Student: The target is a DUF86 domain-containing protein from Alphaproteobacteria, possibly just one domain of it.

Target sequence: MTRSKREPGDYLNDILENAVTLKSFVQGLSFDDFSADMKTQYAVARALEIIGEATKRIPEDIRNSNPHIPWRKMAGMRDVLTHEYEGVSASILYHTATNEIDQIIEPLRAVVAALDQSD

Starting nanobody: EVQLVESGGGLVQPGGSLRLSCAASGSTFSTYLKAWYRQAPGKGRELVAGIFSDGNTNYADSVKGRFTISRDNAKNTLYLQMNSLRPEDTAVYYCAFLNGLLNPDGPKYYWGQGTLVTVSS

A model of the two together, with the target as the first chain:
């Protein structure tokens, strides 16, 4: 195994960083702008995939303590984006990025803050 | 399960107006993007307007300033007011509710059967 061990807070921060970054990618874009912009579509999809992979690394005790966060759907995003193309369209990416991702940002900040204060 | 029924389509002259309605039945709508799509002959289905759960709206550039999406949450009804209609607005208009990747039920579209709008002189 070539990967060094990381703390749960590192994966949570990866999720947060990518969530905030993908919002910036779509800021000010109409759907027509987004639909014509394959570069931005790929960037959004990649950020969602990273969020999905990082979520798989979050320990179960943290996930169980925070059941209001959609951990299972977050963890599954990479699989949907890479293996189930018929279910993912520019409309779904745009709606996820412009509407749904906001719902996880502040709850995840609270989880990170709680971990930092456990010392 | 959501069932969507559109109404209000028809034939109208350029510069005219129509108001489309989409009646929704079923139980849980708070998490869906509610939207109007259209499909012109020989083209794919495209987003026309969307309204998010917080009331924010989004429009295709081609309809900005002419079309207005709105909703009545008490009646589970979605509307599209179409003003200053042009021949290029001719299409079958579909009501849609959709979920993204983070929704427990998603990603998924629910579609109505469509209502034809023809803009012709």
């Amino acid at each position: 195994m070539t990967r060094s061990k990381r703390e749960p807070g590192d994966y949570l921060n990866d999720i947060l960083e990518n969530a905030v970054t993908l919002k910036s990618f779509v800021q000010g874009l109409s759907f027509d702008d987004f639909s014509a912009d394959m570069k931005t579509q790929y960037a959004v999809a990649r950020a969602l995939e990273i969020i999905g992979e990082a979520t798989k690394r979050i320990p179960e005790d943290i996930r169980n303590s925070n059941p209001h966060i959609p951990w299972r759907k977050m963890a599954g995003m990479r699989d949907v984006l890479t293996h189930e193309y018929e279910g993912v369209s520019a409309s779904i990416l745009y709606h996820t990025a412009t509407n749904e991702i906001d719902q996880i940002i502040e709850p995840l900040r609270a989880v990170v803050a709680a971990l930092d204060q456990s010392d | 399960e959501v069932q969507l029924v559109e109404s209000g389509g028809g034939l109208v002259q350029p510069g005219g107006s129509l108001r489309l309605s989409c009646a929704a039945s079923g139980s849980t709508f708070s998490t869906y993007l509610k939207a109007w799509y259209r499909q012109a002959p020989g083209k794919g289905r495209e987003l026309v307007a969307g309204i998010f759960s917080d009331g924010n709206t989004n429009y295709a550039d081609s309809v900005k300033g002419r079309f207005t999406i709105s909703r009545d949450n008490a009646k589970n009804t979605l509307y599209l007011q179409m003003n200053s209609l042009r021949p290029e607005d001719t299409a079958v208009y579909y009501c849609a509710f959709l979920n993204g990747l983070l929704n427990p039920d998603g990603p998924k579209y629910y579609w109505g059967q469509g209502t034809l709008v023809t803009v012709s002189s």

Where is the site?

Tutor: On a mostly helical surface with adjoining loops, mixing hydrophobic and charged side chains. All structures and binding effects here are model predictions, not laboratory measurements. Numbering is sequential along each chain, with no antibody scheme.

Student: Rate G100Y, in the binder's CDR3: helps, hurts, or neutral?

Tutor: It hurts predicted binding badly. The glycine's backbone hydrogen-bonds to target E100, whereas the tyrosine variant has no reliable placement on the target. The ring may not fit, or the loop may need glycine's flexibility. The starting design remains the running best.

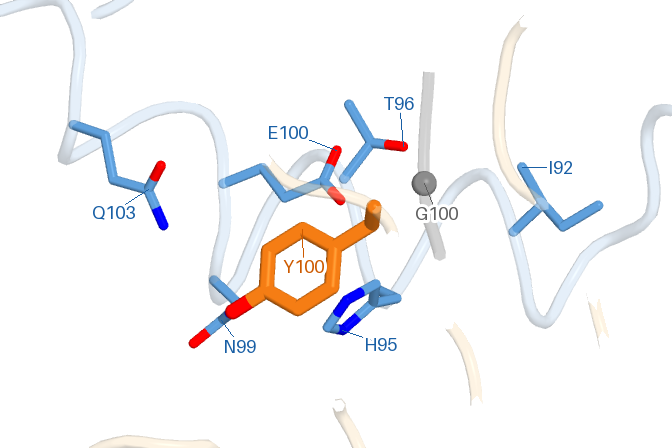
G100Y laid onto the earlier pose near target H95, T96 and E100, with the old side chain gray, the new one orange and target residues blue. These views use one predicted model apiece and draw its polar contacts as dashes; the text counts only contacts that most of the models share.

Student: Would Y109V, also in CDR3, make a stronger or a weaker candidate?

Tutor: Neither; the prediction is about equal, so it isn't kept. The tyrosine hydrogen-bonds to target S89 and rests against I92, while valine makes no lasting contact. A new backbone hydrogen bond from binder N103 to target E100 may compensate.

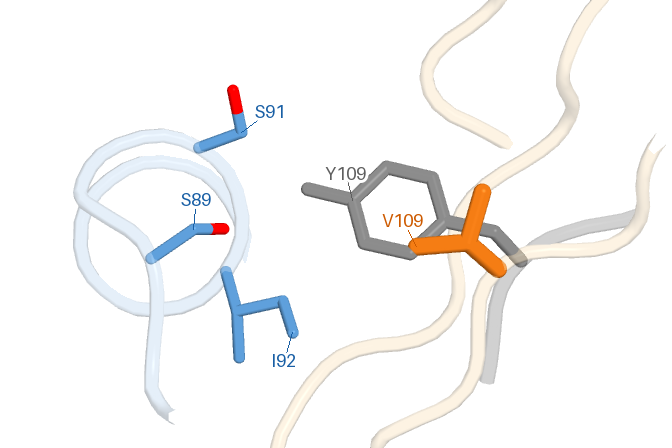
Y109V beside target S89, S91 and I92.

Student: How does F29S in CDR1, together with N103G in CDR3, look for binding?

Tutor: Promising: predicted binding improves, making this the running best. Position 29 has no consistent target contact either way. N103 only grazes target K73 and E100, but glycine's backbone hydrogen-bonds to both, perhaps because it can approach more closely. The pose shifts, and binder Y32 gains hydrogen bonds to target S91 and the I92 backbone, while binder G100 and L101 give up some contacts. Neither mutation can be credited alone.

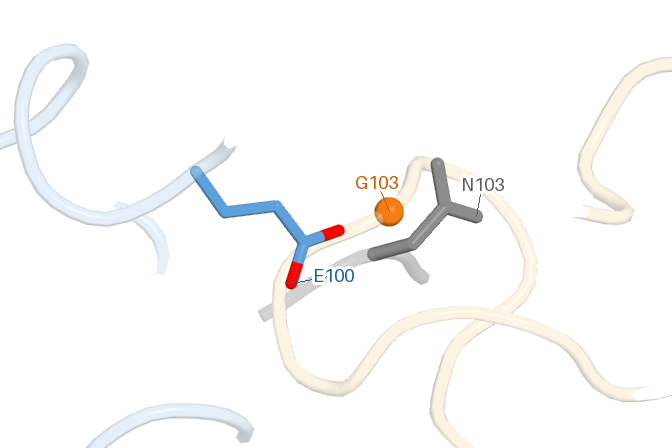
N103G beside target E100.

Student: What does L101P, in CDR3, do to the strength of the complex?

Tutor: It weakens the modelled complex greatly. Leucine nestles against target V80, I92 and T96, with a backbone hydrogen bond to E100. Proline lacks both its reach and its backbone NH, which may be why no convincing pose emerges.

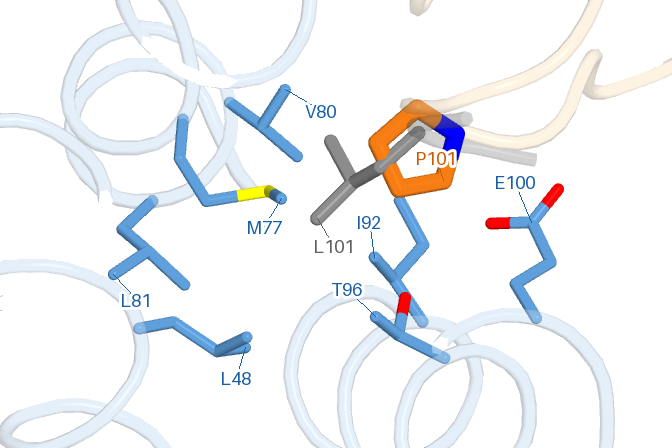
L101P among target M77, V80, L81, I92, T96 and E100.

Student: I'm thinking about G100H with Y109R. Worth it?

Tutor: Probably not; binding is predicted to fall sharply, with no dependable pose. In the running best, G100 skims target I92, H95 and E100, and Y109 lies against E84 and I92. The earlier tyrosine result makes position 100 a suspect, but the two effects can't be separated.

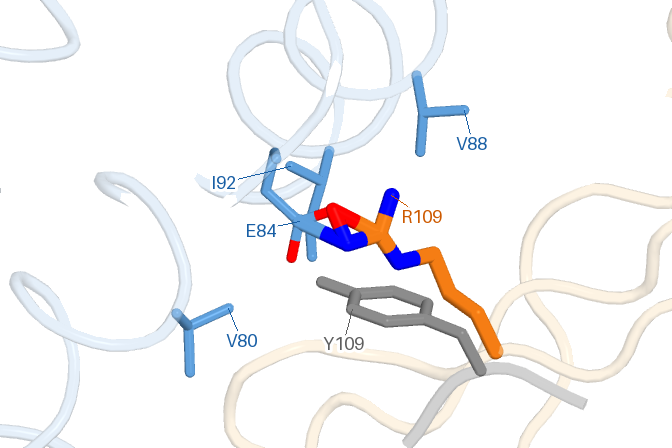
Y109R near target V80, E84, V88 and I92.

Student: Rate L98S, in CDR3.

Tutor: It hurts, by the prediction. Leucine leans on target V88, whereas the small, polar serine only brushes I92 and H95. Binder Y32 also loses its hydrogen bonds to target S91 and I92. Gains at binder F52 and G100 apparently don't make up for that.

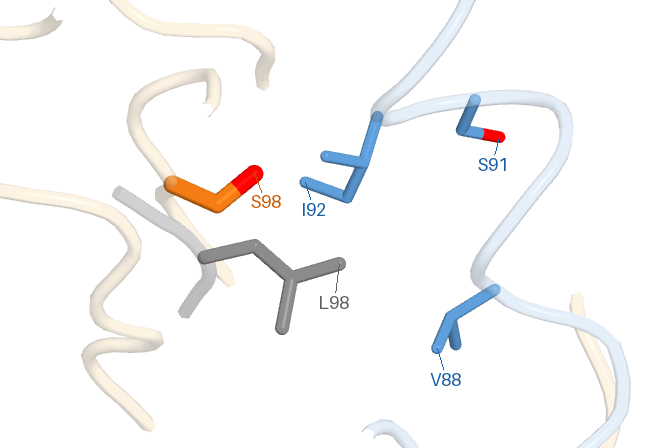
L98S near target V88, S91 and I92.

Student: Would G100N be a stronger or a weaker candidate?

Tutor: Much weaker, the prediction suggests. Glycine's light contact with target I92, H95 and E100 gives way to an uncertain pose. Even a modest polar side chain seems too much here.

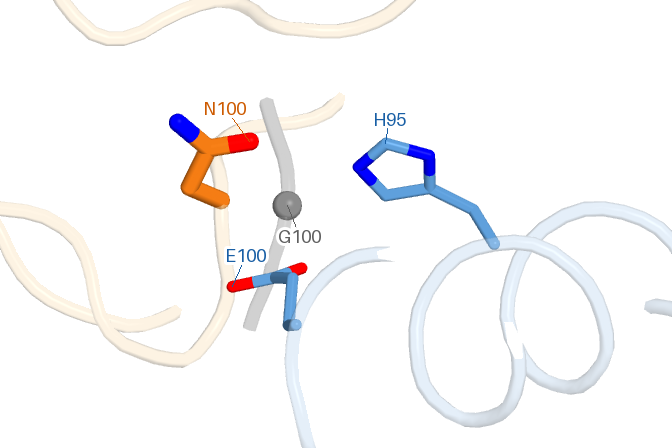
G100N beside target H95 and E100.

Student: How does G106P, in CDR3, look?

Tutor: Unremarkable, with predicted binding about unchanged, so it isn't adopted. Glycine's faint contact with target K73 disappears. Binder D105 gains a backbone hydrogen bond to K73 and L101 reaches target M77, while binder W111 leaves target V88. This part of the loop seems to tolerate stiffening.

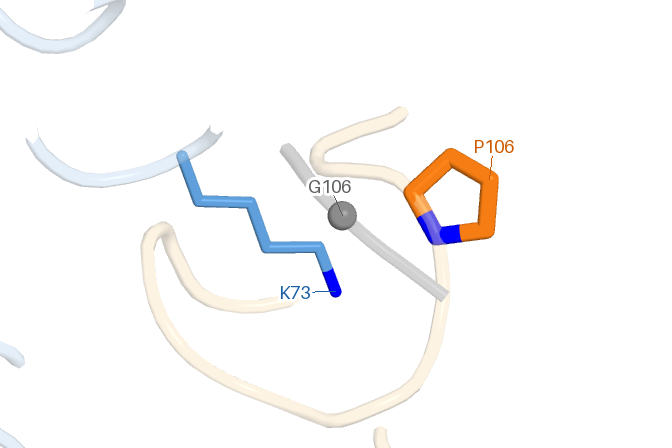
G106P near target K73.

Student: What does G100R do to the complex?

Tutor: It weakens it severely in the model. Arginine could in principle pair with target E100, which glycine only skims, yet no trustworthy pose results. With aromatic, polar and charged replacements all faring alike, space or backbone shape is probably the constraint.

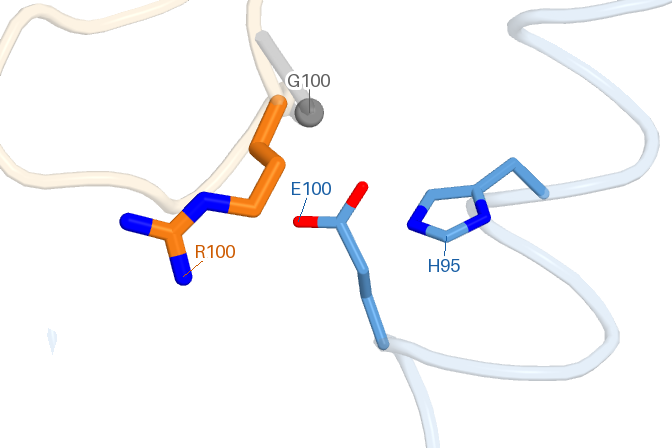
G100R beside target H95 and E100.

Student: I'm considering F52W, in CDR2. Worth it?

Tutor: Probably, yes. A gain in binding is predicted, and it becomes the running best. Phenylalanine contacts only target F31; tryptophan keeps that and adds S91 and Y94. Its broader ring plausibly covers more of this aromatic patch.

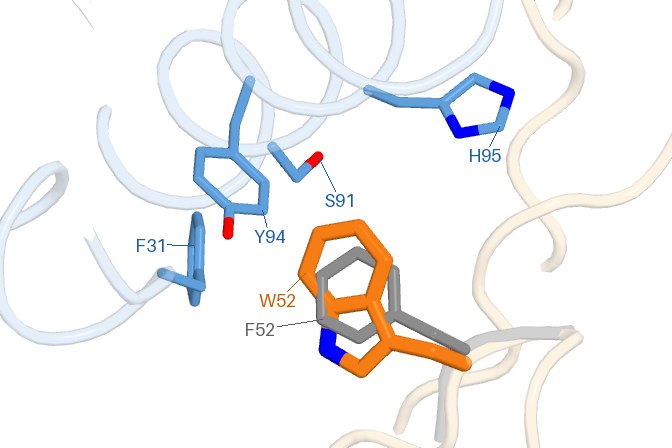
F52W near target F31, S91, Y94 and H95.

Student: Rate Y32D, in CDR1.

Tutor: It hurts predicted binding heavily. The tyrosine sits against target S91, I92 and H95, hydrogen-bonding to S91 and the I92 backbone. Aspartate retains only H95 and puts a negative charge near target E100, where repulsion is likely. Binder W52 also slips off target F31 and Y94. A new salt bridge from binder K64 to target D32 doesn't rescue it.

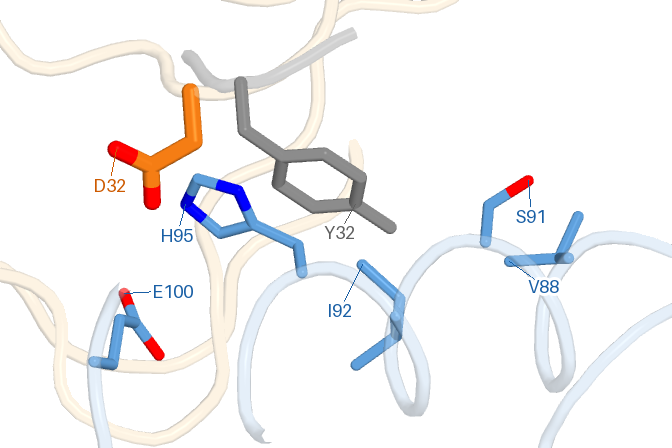
Y32D near target V88, S91, I92, H95 and E100.

Student: Would Y109V, on the current running best, be stronger or weaker?

Tutor: Stronger, the model suggests, and it is carried forward. Tyrosine presses against target V88 and I92, which valine hardly reaches. Binder Y32 trades its hydrogen bonds for one to the target S91 backbone and loses its packing against I92. These contacts don't explain the gain. The same mutation was neutral earlier, so its effect seems to depend on the rest of the binder.

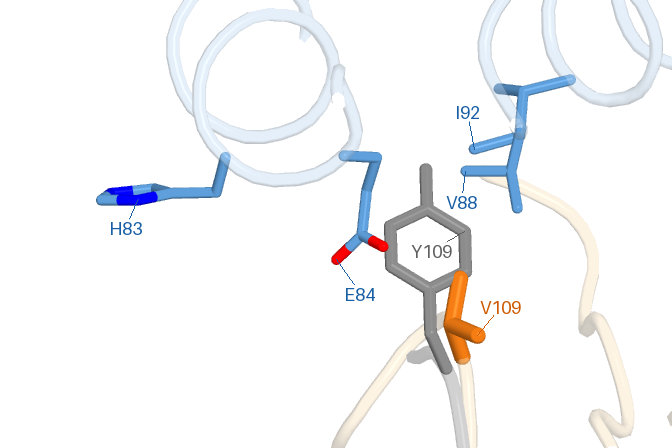
Y109V near target H83, E84, V88 and I92.

Student: How does D105F, in CDR3, look for binding?

Tutor: Poor; predicted binding deteriorates. Aspartate forms a salt bridge with target K73, and phenylalanine merely grazes that lysine. Binder Y32 also loses its bond to the target S91 backbone. An acid probably suits this positive spot better than an uncharged ring.

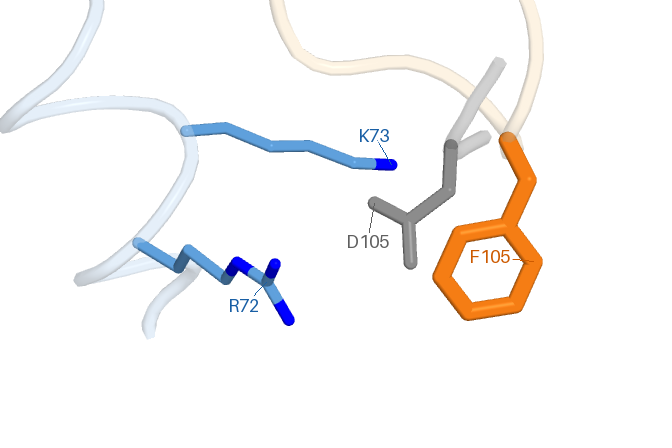
D105F near target R72 and K73.

Student: What does L101N do to the strength of the complex?

Tutor: It weakens it drastically in the prediction. Leucine's contacts with target V80, I92 and T96 vanish, along with its backbone bond to E100, and asparagine just brushes K73. Neighboring binder L102 loses target M74 and Q103. Asparagine is near leucine's size but polar, so together with the proline result, this suggests a need for leucine's hydrophobic reach.

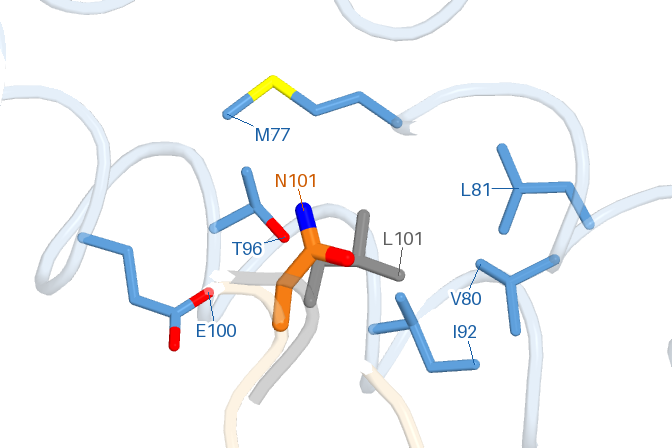
L101N among target M77, V80, L81, I92, T96 and E100.

Student: I'm thinking about L98A. Worth it?

Tutor: Not for binding; no real change is expected, so leucine stays. By now it makes only glancing contact with target V88, S91 and I92, and alanine holds none. Binder Y32 regains its earlier hydrogen bonds to target S91 and I92. Leucine's bulk seems dispensable here, so serine's cost may reflect its polarity or the different design it was placed in.

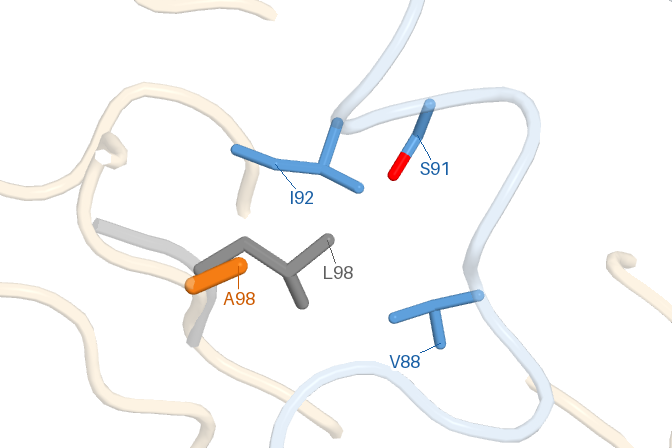
L98A near target V88, S91 and I92.

Student: Rate G106E.

Tutor: It helps predicted binding and becomes the running best. Glycine has no persistent contact, while glutamate forms a salt bridge with target R72. Binder Y32 also recovers its earlier bonds to target S91 and I92, though binder L102 leaves target Q103. Since proline here was neutral, the charge pair is a likelier explanation than simply replacing glycine.

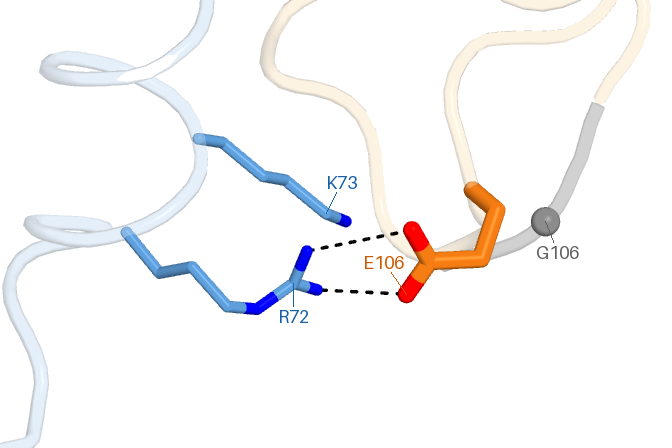
G106E near target R72 and K73.

Student: Which design is best overall?

Tutor: That one, carrying F29S, F52W, N103G, G106E and Y109V. It is predicted to bind far better than the start, with a confidently modelled interface.

Final sequence: EVQLVESGGGLVQPGGSLRLSCAASGSTSSTYLKAWYRQAPGKGRELVAGIWSDGNTNYADSVKGRFTISRDNAKNTLYLQMNSLRPEDTAVYYCAFLNGLLGPDEPKVYWGQGTLVTVSS

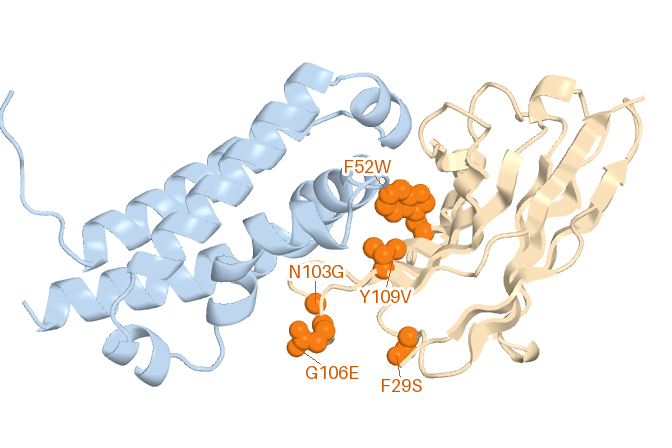
The whole final complex, with the target pale blue, the binder pale orange and side chains that differ from the start as orange spheres.

Student: So what does this target want from a binder?

Tutor: The predictions favor a hydrophobic center in CDR3. Binder L101 lies against target M77, V80, L81, Y85, I92 and T96, and L102 against M74 and M77. The backbone of both leucines and G103 hydrogen-bonds to target E100.

Around that, they favor aromatics: binder Y32 against target S91, I92 and H95, and W52 across F31, S91 and Y94. They also favor acids at binder positions 105 and 106, facing target K73 and R72. Valine at 109 helps in the later design, ending up against target E84 and Y85.

They argue against replacing the binder's G100, and against proline or asparagine at 101, aspartate at 32, serine at 98 and phenylalanine at 105.